Scientist: The target is a gammaproteobacterial ribosome hibernation promoting factor: MQIRINGQQNGQQLDVTESLKEYVSGKMAKLERHFEQINNVRIVLNVRKTNQTAEASLVLNGKEAYAKSQHDDMYAAIDLLVAKLDRQVIKHKEKLIKY

The starting nanobody is: QVQLQESGGGLVQAGGSLRLSCAASGSLGSIVLMGWYRQAPGKEREFVATINSGGRANYADSVKGRFTISRDNAKNTVYLQMNSLKPEDTAVYYCAVWAFDPRDPDTIDAYWGQGTQVTVSS

The predicted pose of the binder on its target:
């Protein structure tokens, strides 16, 4: 799974710390254990004073999935984001299992 | 209907300790994140600490090293151990829970407690 992680602040590109990159990559690797055809993962981490935003788009077997989450802490925003994506991955997998 | 029951607040001298508890009950989906926030009079509510379902904690810089968040997944309860308390820690402390909405399983809702007062005297 290839993951592109971009940081932003006020619409300008911002370098993402290695600890944030490792955190995001580790969380996304757990999703791949549920469904191996996750492609084109793009993650944007938007930094603000009091409200961090994490959003992602990815492709599940040809279909796009998208989620966005906000929290005062960026790691918490990422946790909420991944929980939403995991729900979408599980729903997609359940549709494929049906006759 | 979700209920968050906070306890453990009170008056304590500077340098002292308090332990806050918050139990979540009611019609909740899966809990993703639990946390504590605080608000002093005339100030904005500020983030204190969060803990995810795997036990990873994050802290505001102002409390790092002094406060410890923990959770008991079996009881849907989050704790905040507050050590080395300072007068500037005086605030109403709010418990917060982020959980999937059982009626709309694609949505994560935030639920808030009513708050418990913590007062630290010099």

Where does it sit?

Colleague: Mainly on a helical face containing the target's Y23, Y75, A76, D79, L80, A83, K84, R87 and K91, and on the neighbouring H71, D72 and D73. Numbering is sequential along each chain, not by an antibody scheme. Every structure and change in binding here is predicted rather than measured.

Scientist: The binder's N58, in CDR2, lies against the target's D73 and Y75. Does N58Y improve binding, or is it a liability?

Colleague: It improves predicted binding and gives the best design so far. The tyrosine keeps those contacts, reaches the target's A76 and hydrogen-bonds to its Y23 and D79, which may explain the gain.

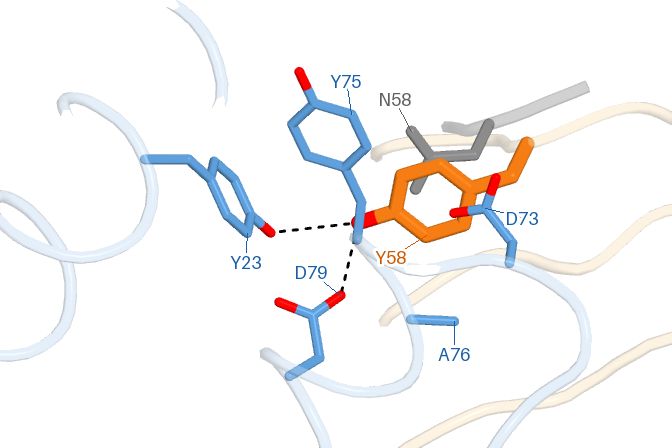
N58Y beside target Y23, D73, Y75, A76 and D79, with the old side chain gray, the new one orange and target residues blue. The close-ups each come from a single predicted structure, whose polar contacts are dashed; the text follows the consensus of the predictions, so the two can differ.

Scientist: In CDR1, L33 rests on the target's A76 and L80. What does L33V do to affinity?

Colleague: It leaves predicted affinity about the same, so leucine stays. Valine reaches both residues, suggesting that a shorter hydrophobic side chain suffices.

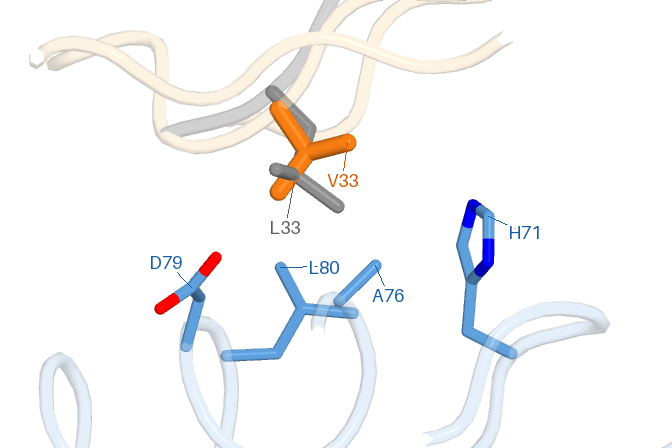
L33V with target H71, A76, D79 and L80.

Scientist: A110, in CDR3, has no lasting contact with the target. What happens when A110E is introduced?

Colleague: Predicted affinity falls, and alanine stays. Glutamate makes no steady contact either, but the binder's F100 loses the target's K84, so the effect may be indirect, through the loop's shape.

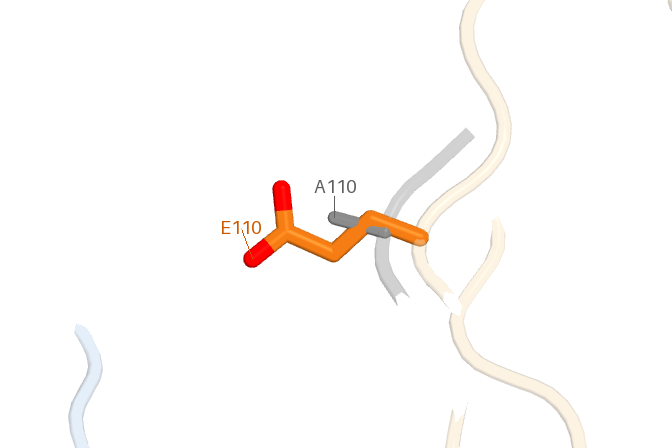
A110E, with no target residue close enough to draw.

Scientist: S30, in CDR1, only grazes the target's R87, while L33 still meets its A76 and L80. Does S30Q+L33V help or hurt?

Colleague: It helps in the predictions, and both substitutions are carried forward. Q30 still only grazes R87, while V33 adds the target's H71 and the binder's V32 adds its D79. Since L33V alone is neutral, the gain seems to need Q30, alone or in combination, but its contacts don't show why.

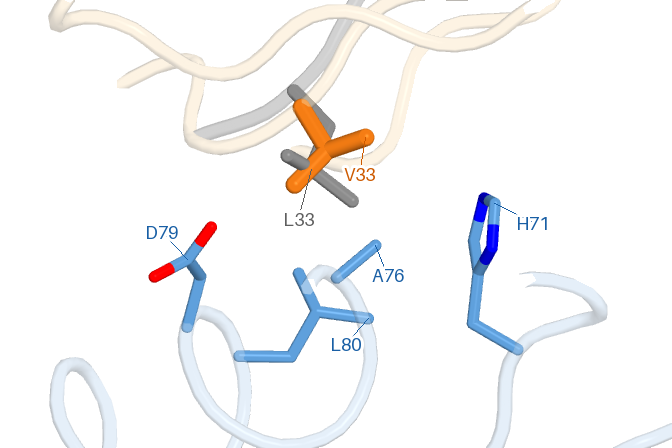
L33V, from the S30Q+L33V variant, with target H71, A76, D79 and L80.

Scientist: V32, also in CDR1, nestles against the target's D79, L80 and A83. What does V32F do?

Colleague: It sharply reduces predicted affinity, so valine stays. The variant has no reliable modelled placement on the target. Probably the ring is too bulky for a position so close to the helix.

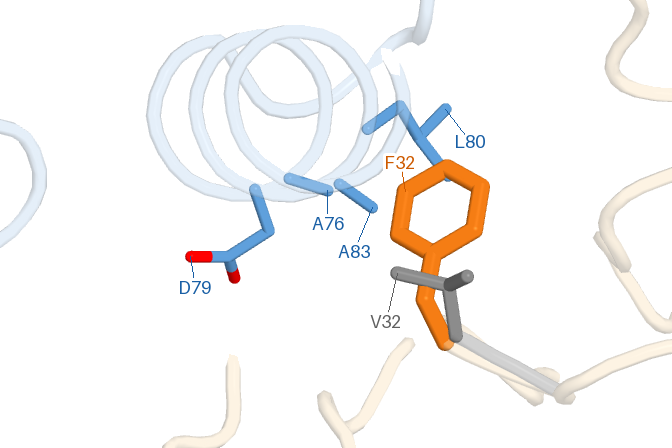
V32F laid onto the earlier design's pose, with target A76, D79, L80 and A83.

Scientist: F100, in CDR3, covers the target's A83, K84 and R87. What happens to affinity with F100L?

Colleague: It is predicted to fall, so phenylalanine stays. Leucine retains A83 and R87 but loses K84, and the backbone hydrogen bond from the binder's P105 to R87 goes. A broad ring probably covers the hydrocarbon stems of lysine and arginine better.

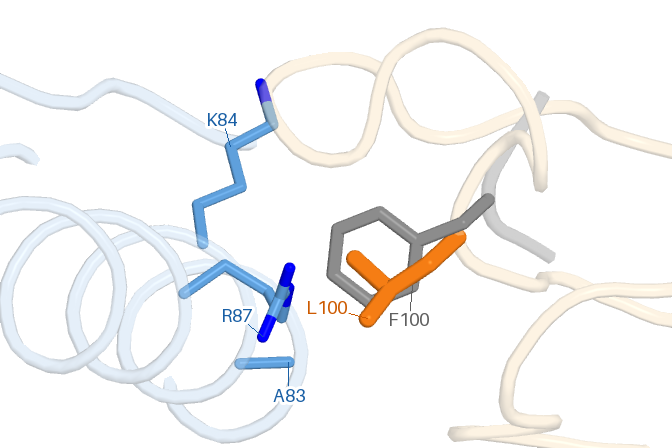
F100L with target A83, K84 and R87.

Scientist: In the best design so far, Y58 now touches only the target's D73. Is Y58A an improvement or a liability?

Colleague: A predicted improvement, and it is carried forward. Alanine still touches D73. Tyrosine's wider contacts have faded since the CDR1 substitutions, so its bulk may no longer be useful. A residue that helps in one setting can be worth replacing in another.

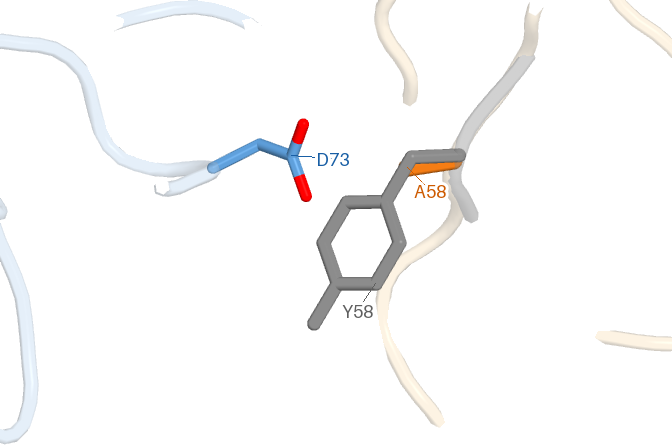
Y58A with target D73.

Scientist: R56, in CDR2, leans on the target's Y23 and Y75 and forms a salt bridge with its D73. What does R56Q do to affinity?

Colleague: It greatly reduces it in the predictions, so arginine stays. Glutamine touches and hydrogen-bonds to Y23, but loses Y75 and the salt bridge. This spot seems to need arginine's length and positive charge, which suit both aromatic rings and an aspartate.

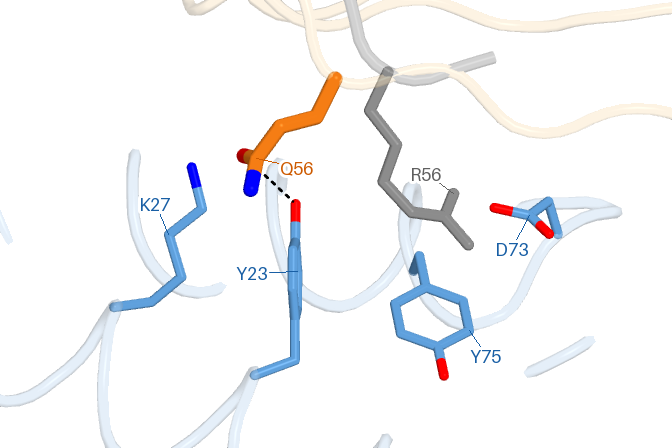
R56Q with target Y23, K27, D73 and Y75.

Scientist: The backbone of P105, in CDR3, hydrogen-bonds to the target's R87. What happens with P105H?

Colleague: Predicted affinity holds steady, and proline stays. The bond survives, plausibly because it doesn't use the side chain. The binder's Q30 also gains a hydrogen bond to R87, without evident benefit.

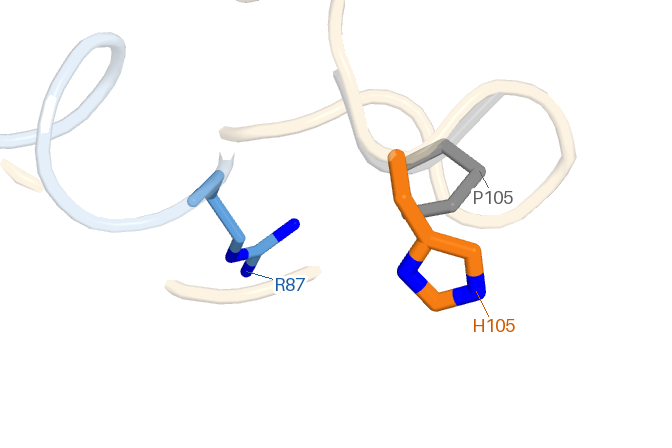
P105H with target R87.

Scientist: R103, in the same loop, makes no steady target contact. Does R103F improve binding or harm it?

Colleague: Neither; it is predicted to be neutral and isn't kept. Phenylalanine finds no partner either, so the chemistry here seems to matter little.

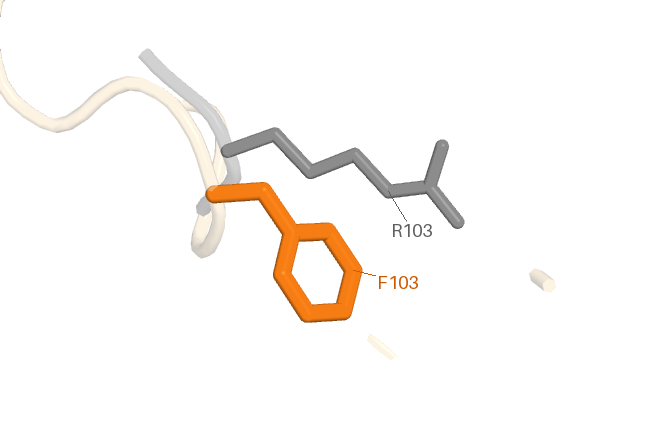
R103F, with no target residue near enough to show.

Scientist: I108, also in CDR3, sits on the target's L80 and K84. What does I108R do?

Colleague: It reduces predicted affinity, so isoleucine stays. Arginine loses both contacts, and the binder also loses its P105 bond to the target's R87 and its D106 salt bridge to the target's K91. A positive charge probably suits this hydrophobic spot beside a lysine poorly, unsettling the loop.

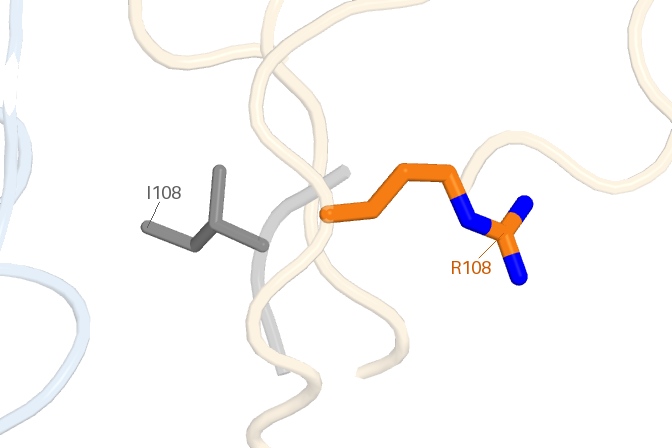
I108R, with the old binder laid onto the new pose and no target residue close enough to draw.

Scientist: D101, in CDR3, has no regular target partner, and P105 has its backbone bond to the target's R87. What happens with D101N+P105H?

Colleague: Computed affinity holds steady, and neither is kept. N101 gains no steady contact and H105 retains the bond, so the interface looks much the same.

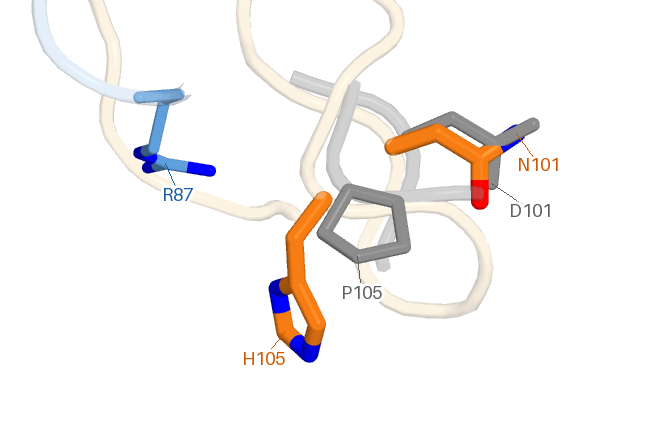
D101N+P105H with target R87.

Scientist: And is D101N alone, at that unengaged position, a help or a liability?

Colleague: Neither, according to the predictions, so aspartate stays. Asparagine again has no steady partner, and the negative charge appears dispensable.

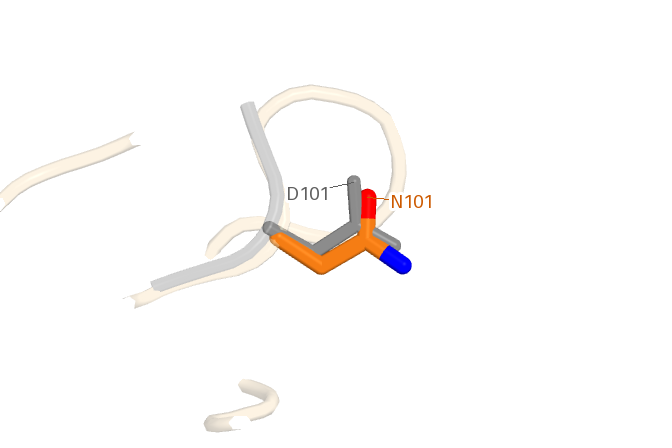
D101N, with no target residue within drawing range.

Scientist: T50, in CDR2, touches the target's H71 and D73. What does T50Y do to affinity?

Colleague: It reduces predicted affinity, so threonine stays. Tyrosine adds the target's Y75 and A76 and a hydrogen bond to its D79. However, the binder's R56 loses its salt bridge to D73, and its A58 loses contact with that residue. The new contacts apparently displace more valuable ones.

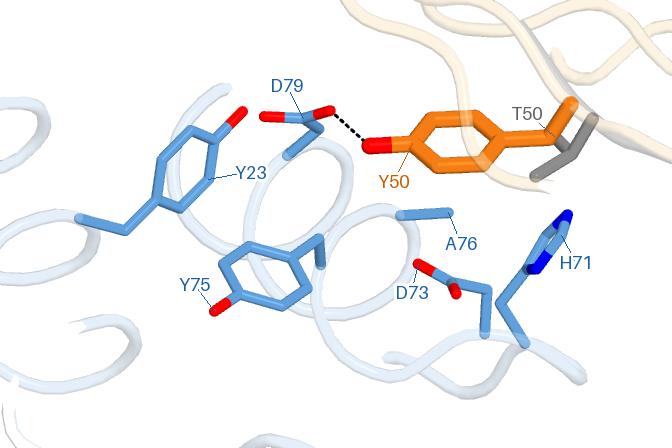
T50Y with target Y23, H71, D73, Y75, A76 and D79.

Scientist: D104, in CDR3, has no persistent target contact. What happens when D104S goes in?

Colleague: Predicted affinity holds steady, and aspartate stays. Serine doesn't engage the target either, which probably explains the indifference.

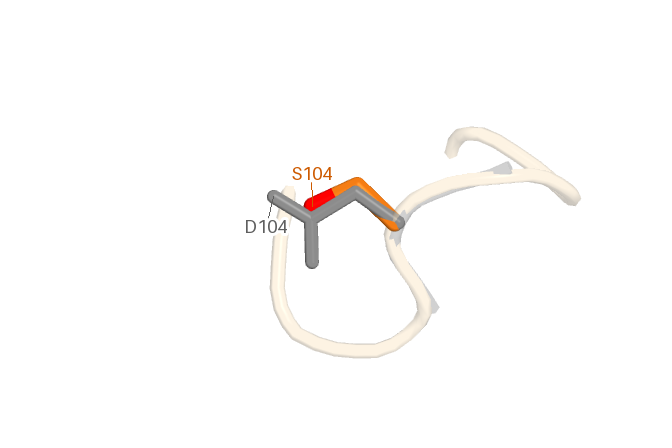
D104S, with no target residue close enough to appear.

Scientist: With R103 unengaged and P105 bonded to the target's R87 through its backbone, does R103F+P105H help or hurt?

Colleague: Neither; the pair is predicted to be neutral and isn't adopted. F103 makes no steady contact, H105 keeps the bond, and the binder's Q30 again bonds to R87. The substitutions do no more together than apart.

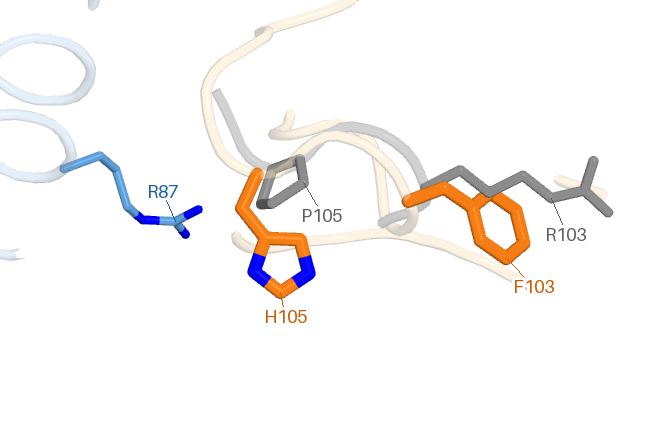
R103F+P105H with target R87.

Scientist: F100 covers the target's A83, K84 and R87, and I108 its L80 and K84. What does F100S+I108D do?

Colleague: It reduces predicted affinity, so both original residues stay. S100 merely brushes R87. D108 touches K84 and forms a salt bridge with it but loses L80, and the binder's D106 loses its bridge to the target's K91. The new charge pair probably can't replace the hydrophobic contact, though the blame can't be divided between the substitutions.

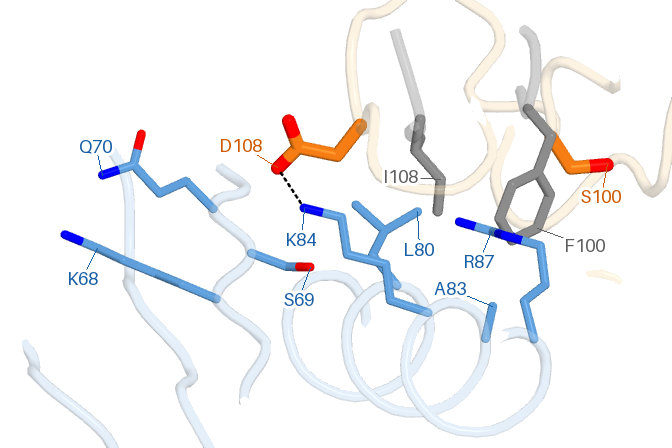
F100S+I108D with target K68, S69, Q70, L80, A83, K84 and R87.

Scientist: Which design comes out best overall?

Colleague: The one carrying S30Q+L33V+N58A relative to the start. It is predicted to bind far better, and its interface is modelled with confidence.

Its sequence is: QVQLQESGGGLVQAGGSLRLSCAASGSLGQIVVMGWYRQAPGKEREFVATINSGGRAAYADSVKGRFTISRDNAKNTVYLQMNSLKPEDTAVYYCAVWAFDPRDPDTIDAYWGQGTQVTVSS

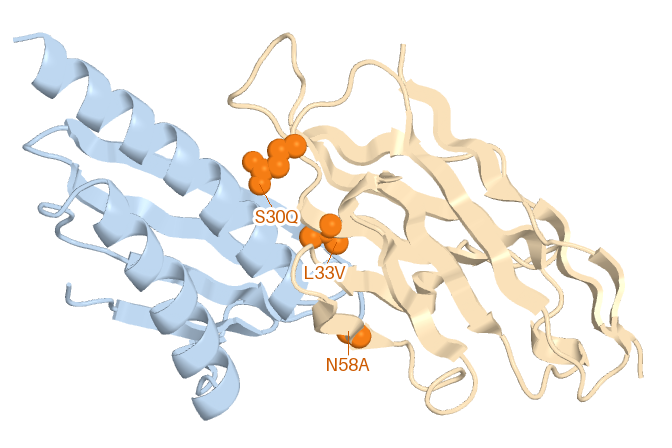
The whole final complex, with the target pale blue, the binder pale orange and side chains that differ from the start as orange spheres.

Scientist: So what does this target want from a binder?

Colleague: The predictions favor hydrophobic cover around the target's L80, A83 and K84: compact valine at binder position 32, valine or leucine at 33, an aromatic ring at 100 and isoleucine at 108. Around the target's Y23, D73 and Y75, they favor arginine at 56, with small neighbours at 50 and, in the final setting, 58. Glutamine at 30 accompanies a gain, for unclear reasons.

The binder's Y37, F47, N52, W98 and D106 also carry contacts, but no variant replaces them. Its positions 101, 103, 104 and 105 tolerate the substitutions tried without predicted benefit. The predictions argue against bulky rings at 32 or 50, losing the arginine at 56, shrinking 100, and placing arginine at 108 or glutamate at 110.